The starting design is an antibody Fv that sits with both its heavy chain (HC) and light chain (LC) against an acyl carrier protein from Novosphingobium.

Target: MTVTAQAILSTIAAEAGLDEEALKPDATLEELDISSLDLASAVFALEDNFGIEVEPSDIDRSFTVSRLIDHVMSLADK

Starting design: VH: EVKLEESGGGLVQPGGSMKLSCVASRFDFSEYVINWVRQSPEKGLEWVAQINNGSNSYATHYAESVKGRFTISRDDSKSSVYLQMNNLRAEDTGIYYCTGPAGKNWGQGTLVTVSA VL: DIVMTQAAPSVPVTPGESVSISCRSSKSLVAYYGLSRLYWFLQRPGQSPQLLIYRASRRASGVPDRFSGSGSGTAFTLRISRVEAEDVGVYYCMQNEGGPYTFGAGTKLELK

A model of the two together, with the target as the first chain:
Amino acid sequence: MTVTAQAILSTIAAEAGLDEEALKPDATLEELDISSLDLASAVFALEDNFGIEVEPSDIDRSFTVSRLIDHVMSLADK
Amino acid sequence: EVKLEESGGGLVQPGGSMKLSCVASRFDFSEYVINWVRQSPEKGLEWVAQINNGSNSYATHYAESVKGRFTISRDDSKSSVYLQMNNLRAEDTGIYYCTGPAGKNWGQGTLVTVSA
Amino acid sequence: DIVMTQAAPSVPVTPGESVSISCRSSKSLVAYYGLSRLYWFLQRPGQSPQLLIYRASRRASGVPDRFSGSGSGTAFTLRISRVEAEDVGVYYCMQNEGGPYTFGAGTKLELK
């Protein structure tokens, strides 16, 4: 069984304090007001929850939600 | 609300074996990393073992004090994690908890007593 | 292994007082935007540990705001304002940054 895109989305939403419905695929993290602190917290949560090691310097607030999820999903498929 | 329930503890002689179980309810932990942590008066809280999800090929990790003697496994279809403990020593006595990631969820614990 | 040290084995308190519980790590824990892999747990008498604070400063779900965590590097503090009787128990710190997870020996909060 693999980690799902929905599980990743839910984790990001929880760490950012947003409803999942607010995380539109084509919106950037910056447009959603997801801070660098929130993003860092989400990265730690992905490691803790799912064992996914995300390099913080490989992502930033210019990513869309869909790009971020795709990036994390690619790391989970190892 | 998430609920974890450990079972299988009891009294065992040194050198013996025991298998602990942890069952989750209201919690699909097939995607999550799961841990065993034990507690004793002498050593306090001590992490014992971890098992990853299928995306990480169910990779396992063990404390040095239990490597080669303990085996963690999971059955995601039963929402269960197991700890097979072999060649038990007095130092393994304690309450064994299964936990979610970073200790977010803890079961009630099951007591393992290793005594002659 | 990273050794976690809680120098005070117990702290007496009167309900309504504020207290601080200290935790030190043998190795500096990496801070990223003020977040360190440092966690606080409460174990009430007869109960399992429960998570209070994660990543040094963030409160777990359902934890009252009178609990707060701070610190970085090697020194961390849990502060409890307006202590209530239900806060009695043993407080543990834990790190999960390097090597195996390791816990402090605990600090018991006792009513006096």

Numbering runs sequentially along each chain, and residues without an HC or LC label belong to the target. The structures, and every verdict on whether binding rises, falls or holds, are computed rather than measured.

The HC loops gather around the target's Asn49 and Phe50 and reach its N-terminus. The LC covers the helical stretch from Ser36 to Asp48, laying side chains against Phe44 and pairing arginines with Glu15, Glu47 and Asp48. This is our first working design.

What happens with glycine in place of HC Glu31, tyrosine in place of HC Ser55 and isoleucine in place of HC Pro101?

Prediction: Computed binding goes down. The glutamate rested on Phe50, the serine hydrogen-bonded to the backbone of Met1 and Val3, and the proline lay against Asp48 and Asn49. The variant cannot be placed reliably, so its contacts are unknown.

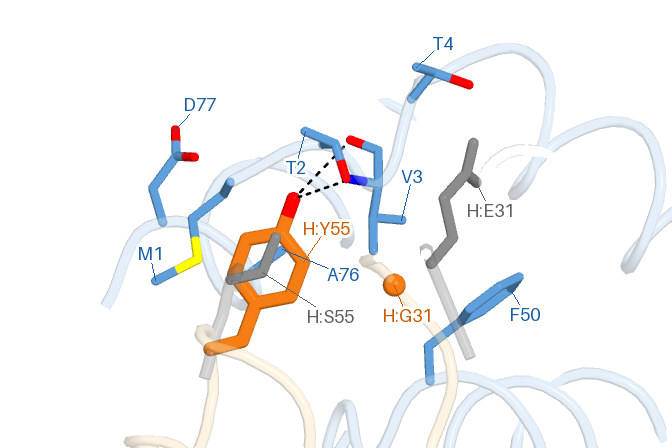
The HC Ser55 and HC Glu31 mutations near Met1, Val3 and Phe50, with old side chains gray, new ones orange and target residues blue. Dashes in these pictures mark polar contacts in a single prediction; a bond that most other predictions lack is treated as absent in the text.

How about serine in place of HC Val33 and valine in place of HC Pro101?

Prediction: The pair is predicted to destabilize the complex. Both original residues touched Asn49, and HC Val33 also met Phe50. No dependable structure emerges, though lost nonpolar contact or a looser loop could be responsible.

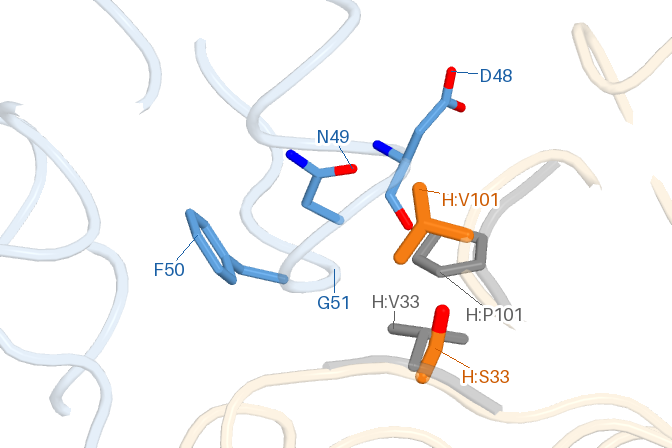
The HC Val33 and HC Pro101 mutations, overlaid on the earlier pose beside Asp48, Asn49 and Phe50.

What comes of glutamate in place of HC Gly54, leucine in place of HC Tyr58 and tyrosine in place of LC Arg58?

Prediction: This variant is expected to be a weaker binder. The HC residues only grazed Met1, while the arginine formed a salt bridge with Glu15 and a hydrogen bond with Ser41. Losing that charge may matter, but the new arrangement is uncertain.

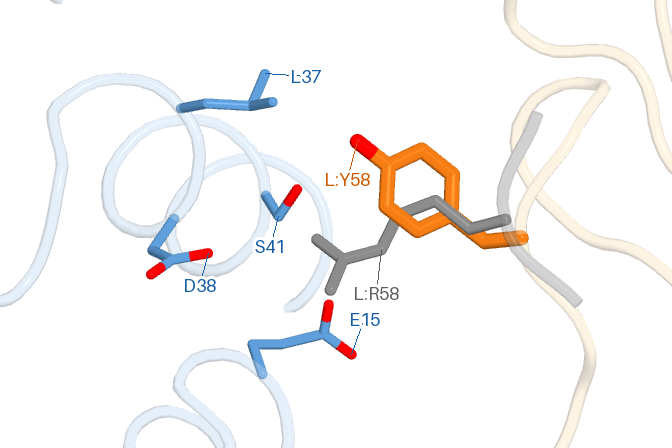
Tyrosine in place of LC Arg58, near Glu15, Asp38 and Ser41.

What about arginine in place of HC Asn52 and phenylalanine in place of HC Lys104?

Prediction: Computed binding drops. The asparagine brushed Phe50 and Gly51, and the lysine gave Asn49 a hydrogen bond that a phenylalanine side chain cannot supply. The modelled placement is too doubtful to say more.

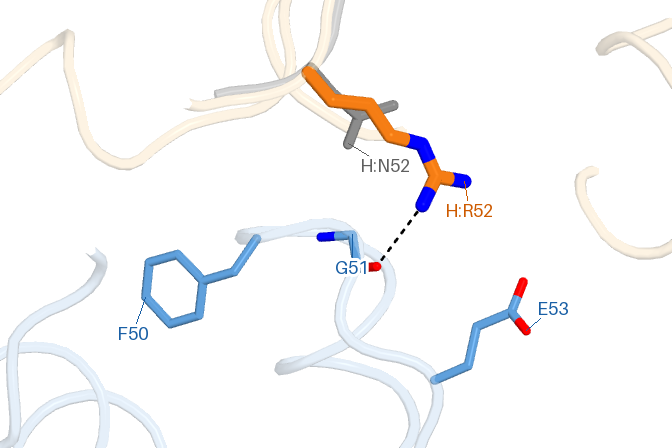
Arginine in place of HC Asn52, near Phe50, Gly51 and Glu53.

What follows from asparagine in place of HC Ser30 and tyrosine in place of HC Glu31?

Prediction: Together they are predicted to stabilize the complex, and both enter the working design. The asparagine settles against Met1, which serine hardly reached. The tyrosine keeps the Phe50 contact and extends along Met1 through Thr4, while HC Gly54, HC Tyr58 and HC Asp76 gain hydrogen bonds to the Met1 backbone. Fuller coverage of the N-terminus probably explains the gain.

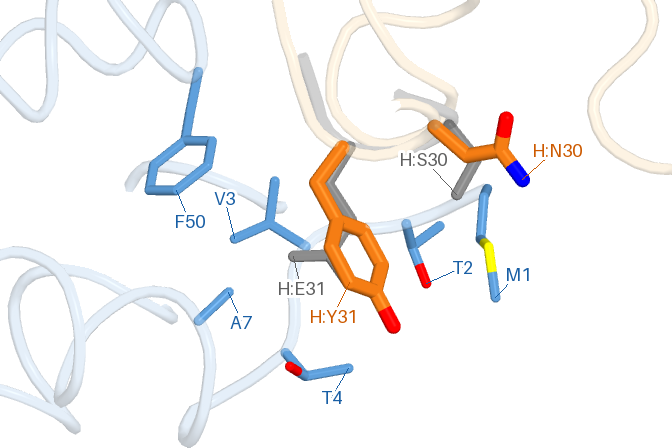
The HC Glu31 and HC Ser30 mutations, with Met1 through Thr4 and Phe50.

How does lysine in place of HC Asn56 fare?

Prediction: Computed binding goes up, and the lysine is kept. Asparagine hydrogen-bonded to the backbone of Phe50, whereas lysine reaches that of Lys78. Its length and positive charge may suit the target's C-terminal end.

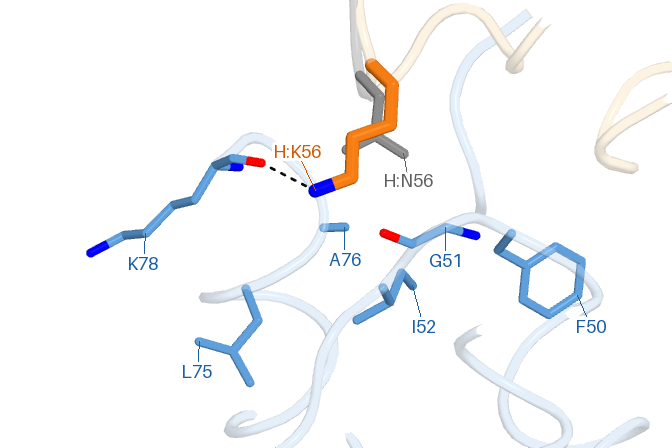
Lysine in place of HC Asn56, near Phe50, Gly51 and Lys78.

What does isoleucine in place of LC Leu35 do?

Prediction: Computed binding probably goes down, so leucine stays. Either side chain touches Leu37, Ala40, Ser41 and Phe44, but LC Arg58 loses its packing against Ser41. Isoleucine's different branching may disturb the local fit.

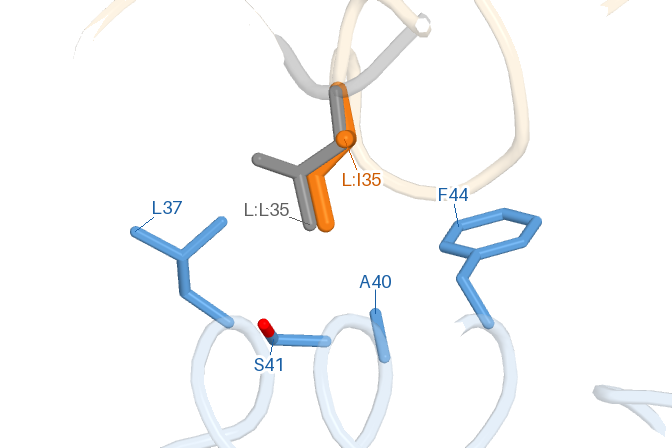
Isoleucine in place of LC Leu35, among Leu37, Ala40, Ser41 and Phe44.

What if a trial puts serine in place of HC Asn30, leucine in place of HC Val33 and glutamine in place of HC Asn53?

Prediction: A much weaker binder is expected. HC Asn30 lay against Met1, while HC Val33 and HC Asn53 hydrogen-bonded to the backbone of Asn49 and Phe50, respectively. Longer side chains might crowd this close approach, but there is no trustworthy structure to check.

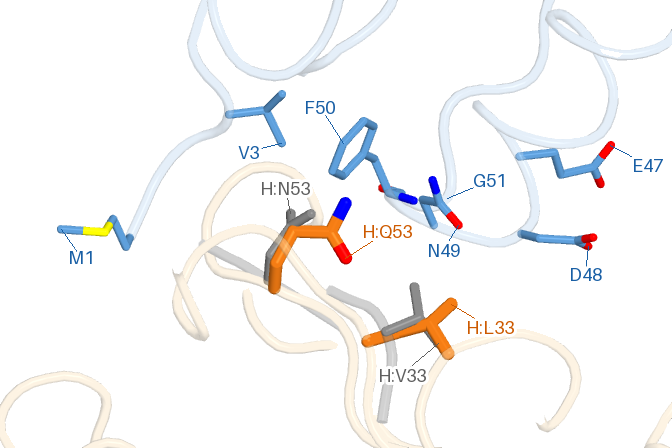
The HC Val33 and HC Asn53 mutations, overlaid on the earlier pose near Met1, Asn49 and Phe50.

How about phenylalanine in place of LC Arg55?

Prediction: The mutation is predicted to stabilize the complex and joins the working design. Arginine's salt bridges to Glu15 and Asp48 give way to a ring lying against Ser41, Phe44, Ala45 and Asp48. Elsewhere, LC Arg37 gains a hydrogen bond to the Phe44 backbone, and HC Phe27 loses touch with Met1. Aromatic packing apparently suits this helix face better than charge pairing does.

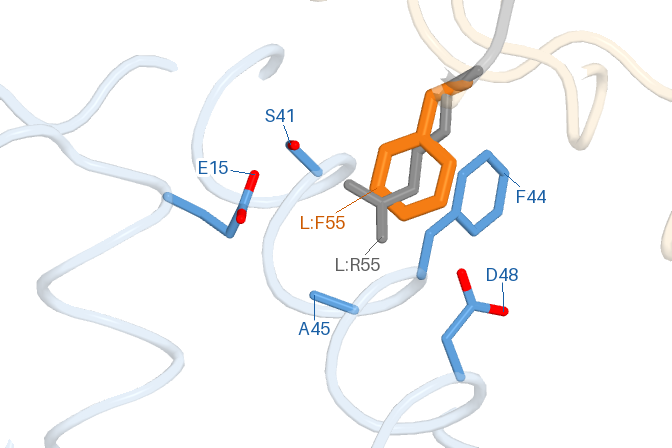
Phenylalanine in place of LC Arg55, with Glu15, Phe44, Ala45 and Asp48.

What happens with lysine in place of LC Tyr39?

Prediction: Computed binding goes down sharply. Tyrosine hydrogen-bonded to Asp48, which lysine scarcely reaches despite its complementary charge. HC Lys56 also loses its bond to Lys78, HC Pro101 its packing with Asp48, and LC Tyr32 its contact with Ala40. The rigid ring probably holds the donor where it is needed.

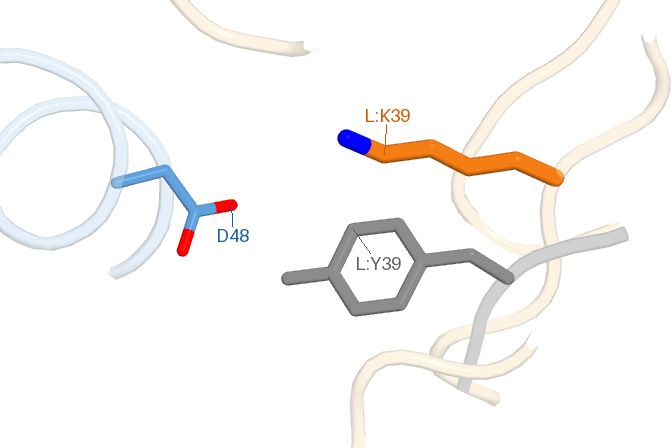
Lysine in place of LC Tyr39, beside Asp48.

What comes of isoleucine in place of HC Val33, tyrosine in place of LC Phe55 and threonine in place of LC Pro100?

Prediction: The variant is expected to be a stronger binder, and all three mutations carry forward. The tyrosine still lies against Ser41 and Phe44, adding hydrogen bonds to Asp48 and the backbone of Phe44 and Ala45. The isoleucine retains the backbone bond to Asn49 and packs against both it and Phe50. Neither residue at LC position 100 makes lasting target contact. The added bonds and packing may both help, but their shares cannot be separated.

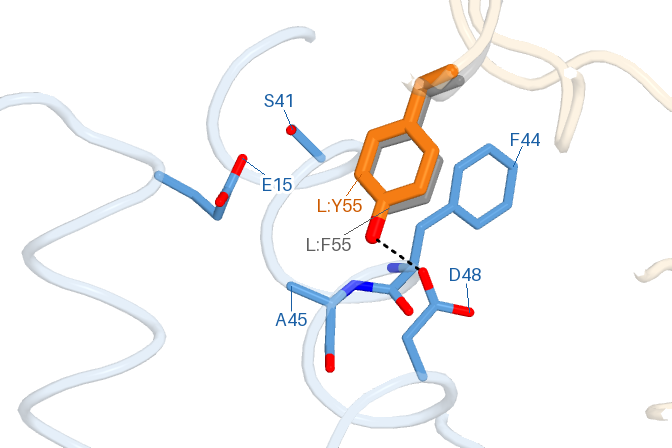
Tyrosine in place of LC Phe55, with Ser41, Phe44, Ala45 and Asp48.

What about glycine in place of HC Asp28, asparagine in place of LC Arg37 and threonine in place of LC Arg58?

Prediction: These are predicted to destabilize the complex severely. HC Asp28 had no consistent target contact, but LC Arg37 formed salt bridges with Glu47 and Asp48, and LC Arg58 with Glu15 and Asp38. Short, neutral replacements would forfeit those pairings, a plausible cause even though the variant's pose is unresolved.

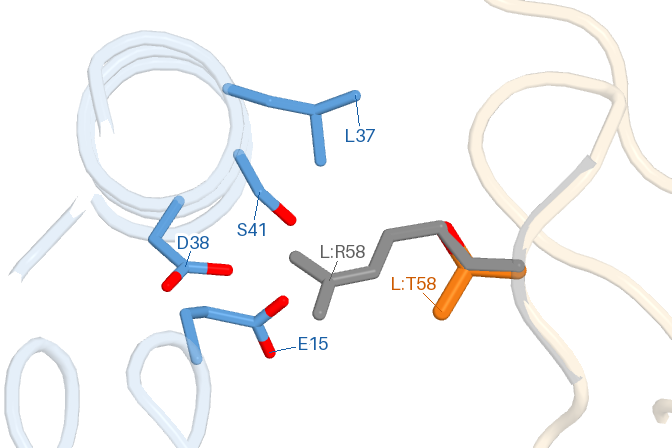
Threonine in place of LC Arg58, overlaid on the earlier pose near Glu15, Asp38 and Ser41.

How do valine in place of HC Asn53 and phenylalanine in place of LC Leu35 fare?

Prediction: Computed binding falls steeply. Phenylalanine meets the same residues as leucine, and valine, like asparagine, only skims the target. However, HC Gly54 and HC Tyr58 lose their hydrogen bonds to Met1, and HC Ser55 switches from the backbone of Val3 to that of Ala76. Either mutation could be loosening the hold on the N-terminus.

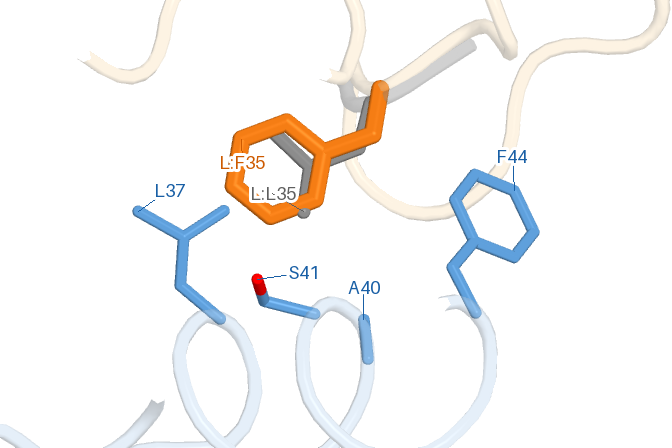
Phenylalanine in place of LC Leu35, among Leu37, Ala40, Ser41 and Phe44.

What if a trial combines aspartate in place of HC Asn52, threonine in place of HC Gly54 and aspartate in place of LC Asn96?

Prediction: The result is expected to be a far weaker binder. HC Asn52 made only glancing contact, HC Gly54 bonded backbone to backbone with Met1, and LC Asn96 hydrogen-bonded to Asp48. Repulsion from Asp48 and strain at the former glycine are reasonable guesses, with no reliable structure to confirm them.

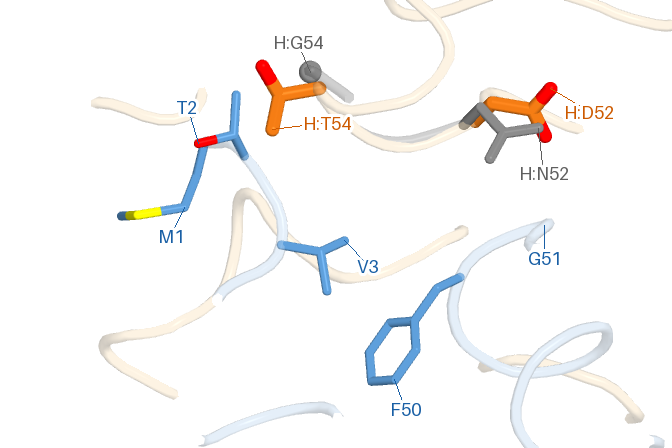
The HC Gly54 and HC Asn52 mutations, overlaid on the earlier pose near Met1, Phe50 and Gly51.

What does phenylalanine in place of LC Tyr32 do?

Prediction: Computed binding is about the same, and tyrosine stays. Both rings rest against Phe44 and Pro56, with phenylalanine also touching Ala40. The hydroxyl seems to contribute little.

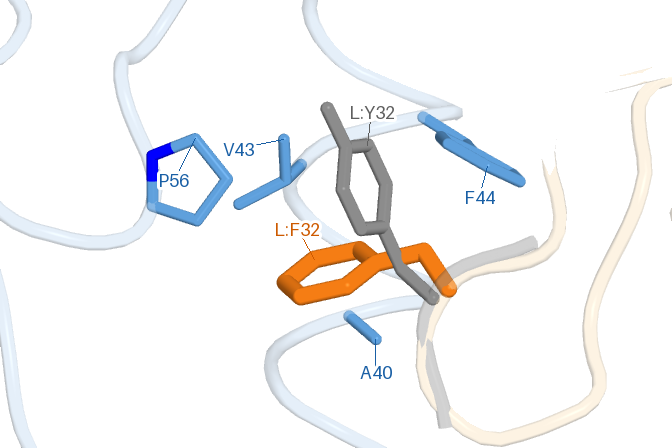
Phenylalanine in place of LC Tyr32, near Ala40, Phe44 and Pro56.

How about phenylalanine in place of HC Tyr32?

Prediction: Computed binding holds roughly steady, leaving the working design unchanged. Either ring lies against Asn49 and Phe50, suggesting that the aromatic surface does the work.

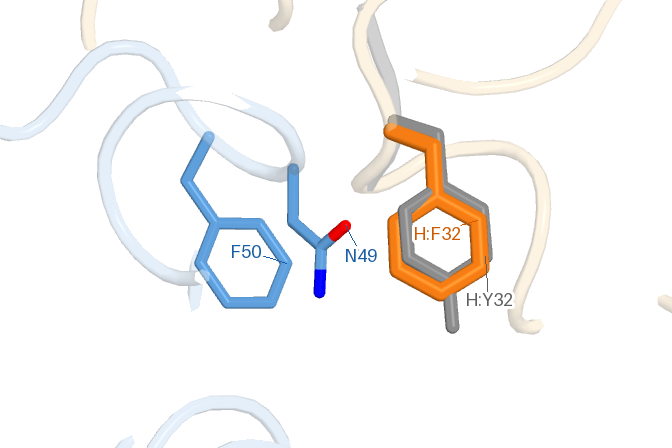
Phenylalanine in place of HC Tyr32, beside Asn49 and Phe50.

The best design overall carries HC Asn30, HC Tyr31, HC Ile33, HC Lys56, LC Tyr55 and LC Thr100. It is expected to be a much stronger binder than the starting design, and its interface is modelled with confidence.

Final design: VH: EVKLEESGGGLVQPGGSMKLSCVASRFDFNYYIINWVRQSPEKGLEWVAQINNGSKSYATHYAESVKGRFTISRDDSKSSVYLQMNNLRAEDTGIYYCTGPAGKNWGQGTLVTVSA VL: DIVMTQAAPSVPVTPGESVSISCRSSKSLVAYYGLSRLYWFLQRPGQSPQLLIYYASRRASGVPDRFSGSGSGTAFTLRISRVEAEDVGVYYCMQNEGGTYTFGAGTKLELK

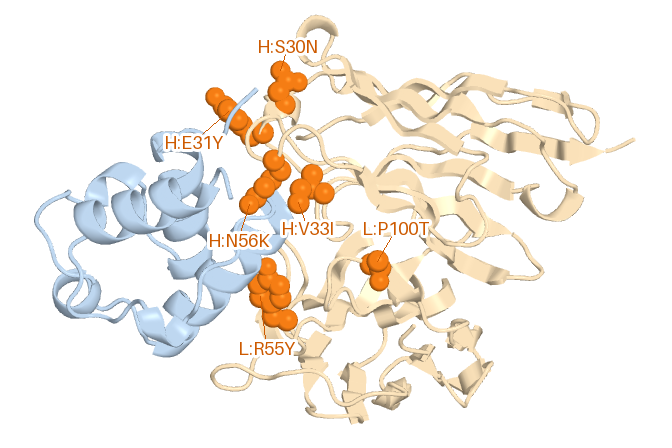
The whole final complex, with the target pale blue, the binder pale orange and side chains that differ from the start as orange spheres.

So what does this target want from a binder? Around its N-terminus, Asn49 and Phe50, the predictions favor broad packing supported by hydrogen bonds to the target's backbone. That means tyrosine at HC 31 alongside asparagine at HC 30, an aromatic ring at HC 32, and a branched nonpolar residue such as isoleucine at HC 33. HC Gly54 and HC Tyr58 hold Met1, and a lysine at HC 56 reaches the C-terminus.

Along the Phe44 helix, they favor aromatic rings at LC 32 and LC 55, leucine at LC 35, and hydrogen-bond donors for Asp48 in LC Tyr39, LC Tyr55 and LC Asn96. Arginines at LC 37 and LC 58 meet the surrounding acidic residues.

The predictions argue against choosing by charge alone, since rings outperform positive side chains at both LC 39 and LC 55. They also discourage removing those two arginines, placing an acid beside Asp48, or replacing HC Asn53, HC Gly54 or HC Pro101, although these warnings come from trials that change several residues at once.